Client: The target is the sulfurtransferase TusA from Alphaproteobacteria, and the site is a largely helical face with an adjoining loop.

The target's sequence: MAIEIDTKGSNCPTPIIKTKMALKKMETGEEVRVETTDPASIVDFEEFCRATGNTLVESSEEAGVFVFIVRKTA

The starting nanobody: EVQLVESGGGLVQPGGSLRLSCAASGFTFSDFIMSWVRQAPGKGLEWVATINPEGDRTDYVDSVKGRFTISRDNAKKSLYLQMNSLRAEDTAVYYCAAYNFGSEDDDSYSGYRGQGTLVTVSS

Predicted structure:
């Protein structure tokens, strides 16, 4: 089951906060898909997943929009 | 007010060494994960290295393993990157980054990045 979060146009720290809130409500193995437009999101999501023990399944860009898929593994 | 100020960048020949420093203020440094990230000309941000708040766990991007060492001094509120065996592809602006992702039970997140210091590796 995938949850989707659209944070295009939002300022830091909104994408990480919304992802955190979603993960609290998710079961292990579920995935959330997050869209951002801030290029710093790439490194922020990498660090977030490393620090929290969750898995960054996808980190991609299309037409200036960054897409992250995070799987709850912690 | 939060400040992260990088220093130690410069021009160096391939095979050379540099030591970068990042002076932190305005937050509880010992609570933060610290990272170095870099941006090569015309490219996106790339994660380089991370050190946990206690300083006893580190991780590196594969391209710098064995050449770069991240360290921190919590008493001096400072982060360091020792860069050895430098290569042309290491040319970038290097940024100090700080992260506090909070506990599982709260909605908090703090993230900061400095203005960067330029490292140029060129013959």

Consultant: All structures and outcomes here are computed predictions, not assay results. Numbering runs sequentially along each chain rather than by an antibody scheme. The binder's CDR3 meets the target's Lys20 and nonpolar residues around Ile16, while CDR1, CDR2 and the framework cover the helix bearing Val43, Glu47 and Arg50. Each variant is compared with the reference, the best design so far.

Client: What do G102S and S103G do together in CDR3?

Consultant: They are predicted to be severely damaging. In the reference, Gly102 grazes the target's Lys20 and the Ser103 backbone hydrogen-bonds to it. The variant has no reliable pose. Moving the glycine may reshape the loop, but neither swap is isolated.

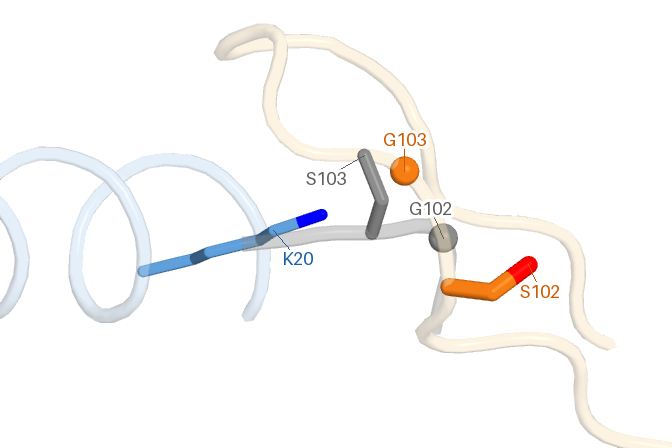
G102S and S103G beside the target's Lys20, with old side chains gray, new ones orange and target residues blue. Throughout, dashed lines are the polar contacts of just the one model drawn; a bond that most other predictions lack is treated as absent in the text.

Client: And Y109R, further along CDR3?

Consultant: That variant is predicted to bind far more weakly. Tyr109 rests against the target's Pro13 and Ile16, and with arginine no convincing complex emerges. A charged group probably suits this nonpolar patch poorly.

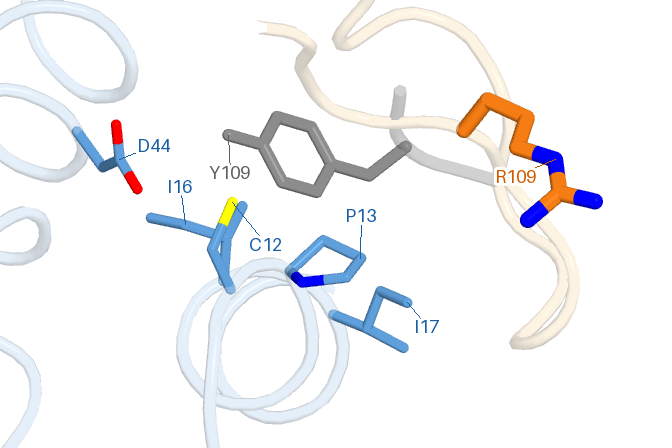
Y109R with the target's Pro13, Ile16 and Ile17.

Client: What about F101Y in the same loop?

Consultant: It is computed to be strongly unfavorable. Phe101 nestles among the target's Ile16, Glu47, Phe48 and Ala51. Tyrosine leaves the binding mode uncertain, suggesting little room for an added hydroxyl.

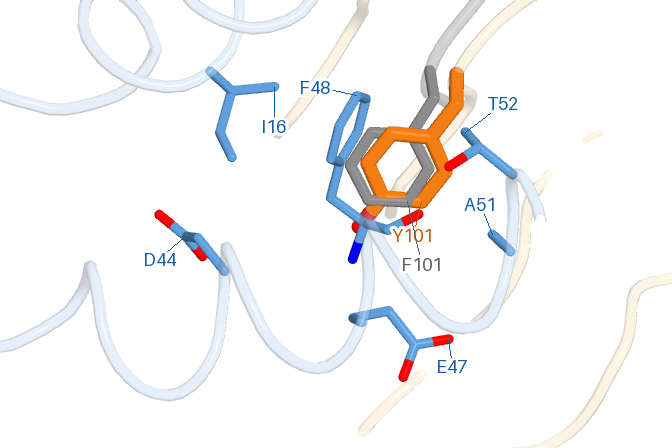
F101Y among the target's Ile16, Glu47, Phe48 and Ala51.

Client: How does E104Y in CDR3 fare?

Consultant: This variant is predicted to bind more weakly. Glutamate and tyrosine both merely brush the target's Lys24, so the contacts don't explain the loss.

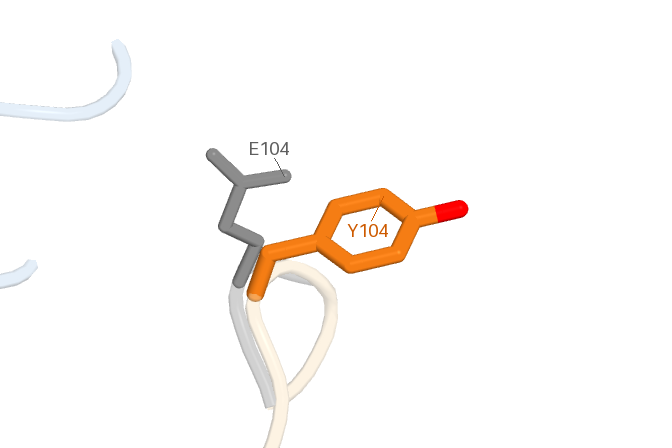
E104Y, with no target residue near enough to draw.

Client: Suppose D106N accompanies Y109R in CDR3?

Consultant: The pair is predicted to be highly damaging. Asp106 forms a salt bridge with the target's Lys20, which neutral asparagine cannot do, and the variant cannot be placed with confidence. However, Y109R does similar harm alone, so the asparagine's share is unknown.

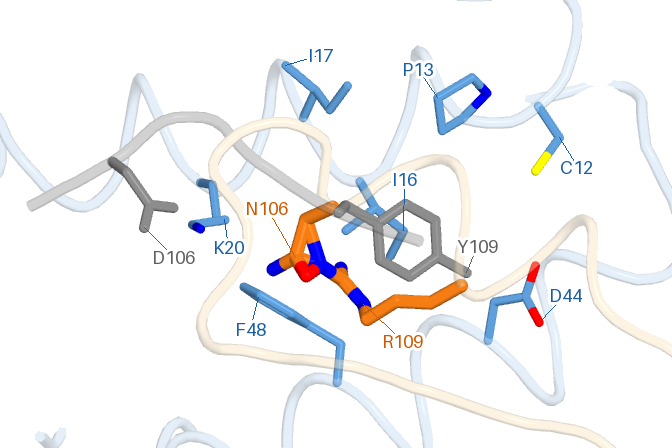
D106N and Y109R laid onto the reference pose, near the target's Pro13, Ile16 and Lys20.

Client: And D106E alone?

Consultant: It is predicted to be tolerated, with essentially no change, so the reference stays. The backbone hydrogen bond to the target's Lys20 persists, but the salt bridge goes. Perhaps a nearby negative charge is enough.

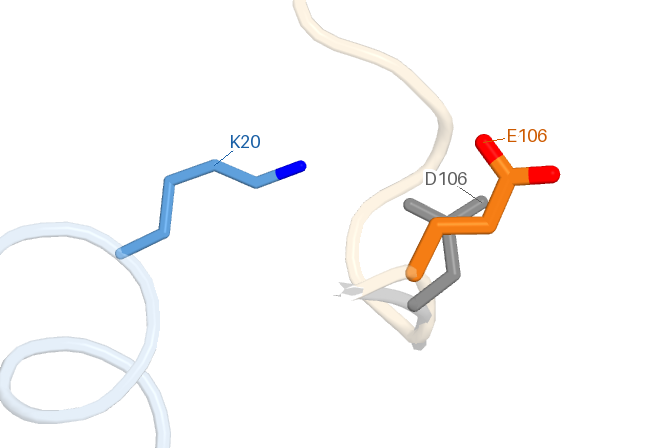
D106E beside the target's Lys20.

Client: What follows from Y99R with D107Q, both in CDR3?

Consultant: Together they are computed to be unfavorable. Tyr99 lies against the target's Asp44 and Glu47, hydrogen-bonding to the former, whereas arginine forms salt bridges with both. Gln107 still touches the target's Met21 but lacks aspartate's bridge to Lys24. Packing also shifts elsewhere, with the binder's Leu45 leaving the target's Val43. The new charge pairs apparently don't repay the losses.

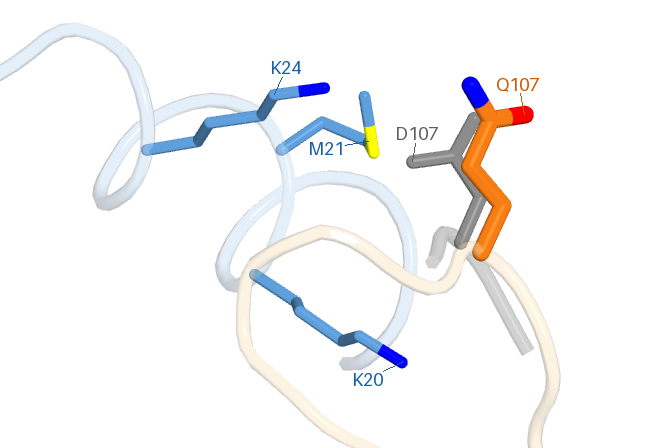
D107Q with the target's Lys20, Met21 and Lys24.

Client: What does I33L do in CDR1?

Consultant: The swap is predicted to be damaging. Ile33 sits against the target's Glu47, while leucine only skims Glu47 and Ala51. The binder's Trp47 gains a hydrogen bond to that glutamate, but isoleucine's shape seems to fit better.

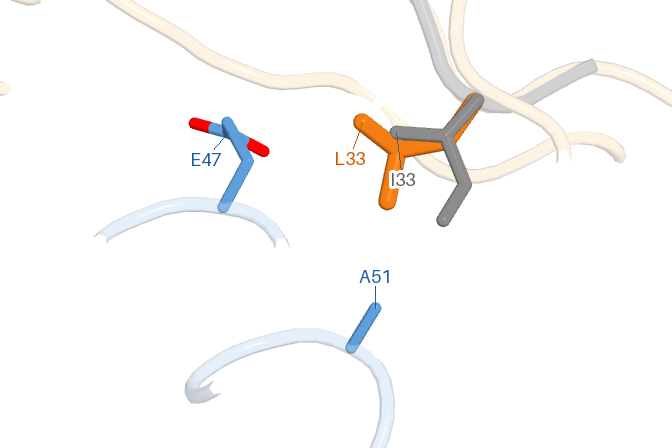
I33L near the target's Glu47 and Ala51.

Client: Back in CDR3, how about G102S with E104D?

Consultant: That combination is predicted to bind much more weakly. The original residues lightly touch the target's Lys20 and Lys24, respectively, and the variant finds no dependable pose. Both variants containing G102S fare badly, hinting that the loop needs glycine's backbone freedom, though that swap never appears alone.

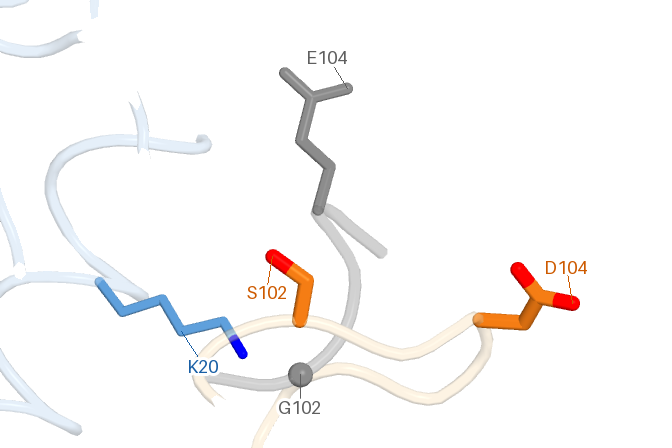
G102S and E104D with the target's Lys20.

Client: And T50Q in CDR2 with S108D in CDR3?

Consultant: This pairing is computed to be unfavorable. Thr50 hydrogen-bonds to the target's Glu47 and Arg50; glutamine bonds to Glu47 and touches Ala51 but loses Arg50. Position 108 keeps its backbone bond to the target's Lys20. The binder's Trp47 gains contacts, while its Tyr99 stops packing against the target's Asp44. Either swap could be responsible.

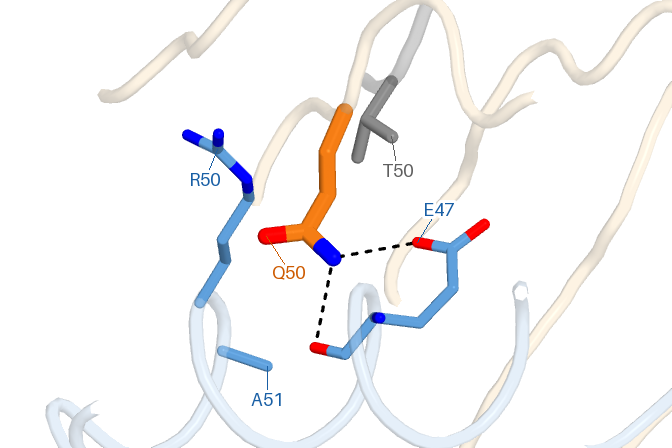
T50Q with the target's Glu47, Arg50 and Ala51.

Client: What happens with F101W?

Consultant: Tryptophan is predicted to be very damaging. Phenylalanine's seat by the target's Ile16 and Phe48 gives way to an unresolved complex. Taken with the tyrosine result, this suggests a pocket too snug for anything larger.

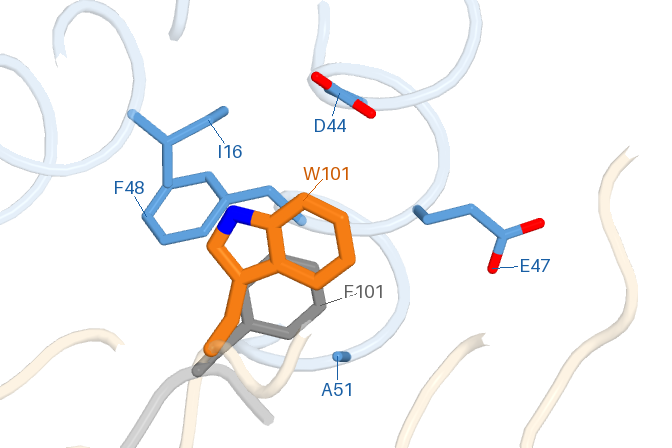
F101W among the target's Ile16, Glu47, Phe48 and Ala51.

Client: How about I33Y in CDR1 with S108Q in CDR3?

Consultant: The variant is computed to be markedly unfavorable. In the reference, Ile33 contacts the target's Glu47, and the Ser108 backbone bonds to the target's Lys20. After the swaps, no trustworthy pose remains. Tyrosine may crowd the helix, but its effect isn't separable from glutamine's.

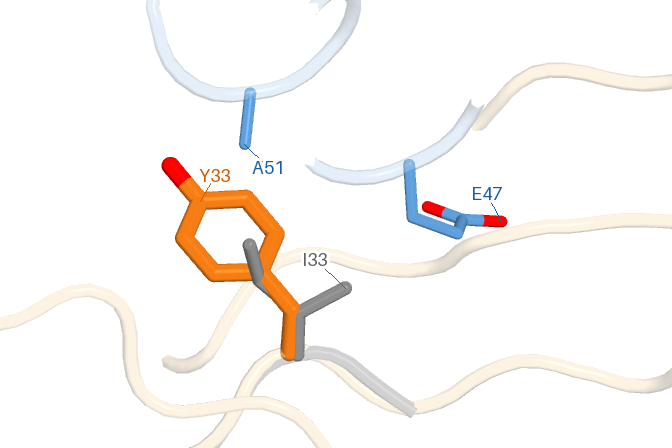
I33Y beside the target's Glu47 and Ala51.

Client: And Y109H?

Consultant: With histidine, the nanobody is predicted to bind far more weakly. Its placement becomes uncertain, as with arginine. The smaller, more polar ring probably cannot replace tyrosine's broad contact with the target's Pro13 and Ile16.

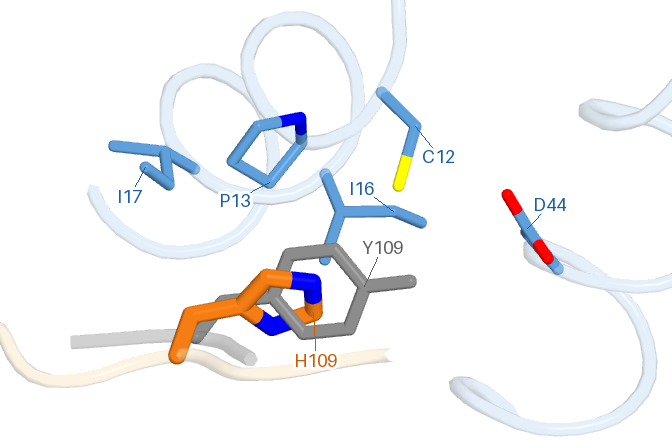
Y109H with the target's Pro13, Ile16 and Ile17.

Client: What about S103T with S110E in CDR3?

Consultant: The pair is predicted to be advantageous, and this variant becomes the reference. Thr103 keeps serine's backbone hydrogen bond to the target's Lys20, and position 110 has no lasting target contact before or after. The contacts don't explain the gain or say which swap supplies it.

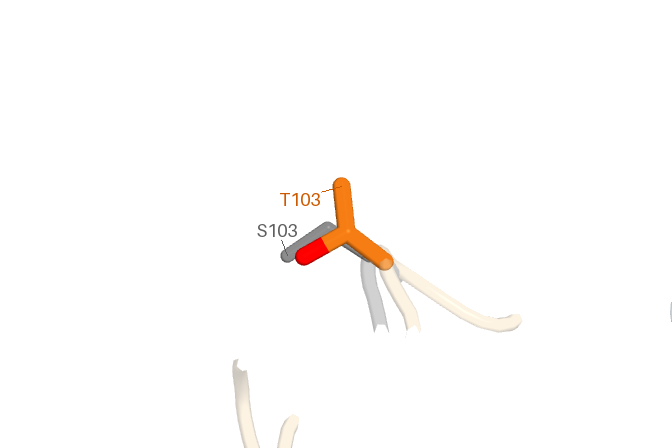
S103T, with no target residue close enough to show.

Client: On that reference, what does S108Y do?

Consultant: The variant is predicted to bind more tightly, so Tyr108 is carried forward too. The backbone bond to the target's Lys20 remains. The binder's Thr50 regains its starting hydrogen bond to the target's Arg50, while its Asp107 loses the salt bridge to the target's Lys24. The ring adds no direct contact, so it may act through loop shape.

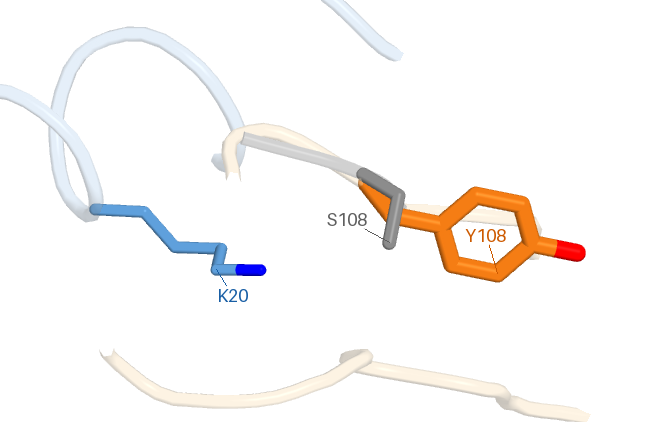
S108Y beside the target's Lys20.

Client: And D106W?

Consultant: It is computed to be heavily unfavorable. Tryptophan leans on the target's Lys24, giving up both the salt bridge and the backbone bond to Lys20. The binder's Thr103 also lets go of that lysine, although the Asp105 backbone picks it up. A bulky, neutral residue probably disrupts the loop's arrangement around the charge.

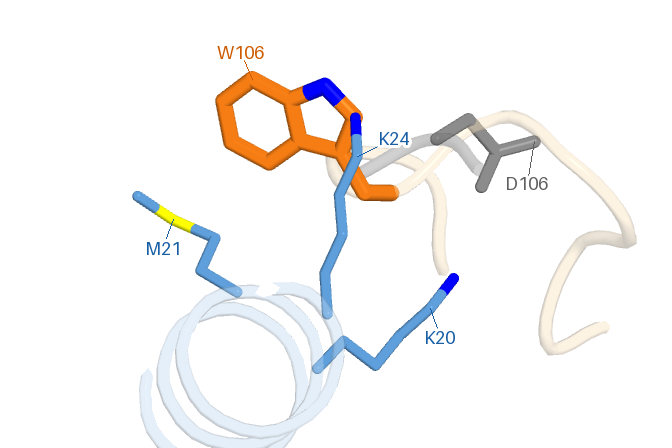
D106W with the target's Lys20, Met21 and Lys24.

Client: Which design comes out best overall?

Consultant: The one carrying S103T, S108Y and S110E. It is predicted to bind far more tightly than the start, with a confidently modelled interface.

Its sequence: EVQLVESGGGLVQPGGSLRLSCAASGFTFSDFIMSWVRQAPGKGLEWVATINPEGDRTDYVDSVKGRFTISRDNAKKSLYLQMNSLRAEDTAVYYCAAYNFGTEDDDYYEGYRGQGTLVTVSS

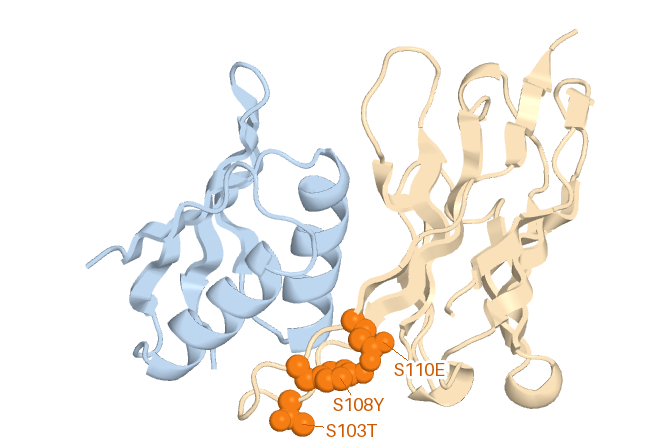
The whole final complex, target pale blue and binder pale orange, with side chains that differ from the start as orange spheres.

Client: So what does this target want from a binder?

Consultant: The predictions favor closely fitted aromatics on its nonpolar patch: the binder's Phe101 by the target's Ile16 and Phe48, and the binder's Tyr109 over the target's Pro13, Ile16 and Ile17. They also favor surrounding the target's Lys20 with backbone hydrogen bonds from binder positions 101, 103, 106 and 108, plus an acidic side chain at 106. Tyr108 and the combination of Thr103 and Glu110 are preferred, and Gly102 and Glu104 seem worth keeping.

Along the target's helix from Ala40 to Ala51, the favored design retains Ile33 for packing, Thr50 and Tyr99 for hydrogen bonds, and the nonpolar framework residues Val37, Leu45 and Trp47, which no variant alters. The predictions argue against larger rings at 101, arginine or histidine at 109, tryptophan at 106 and even the modest change to leucine at 33.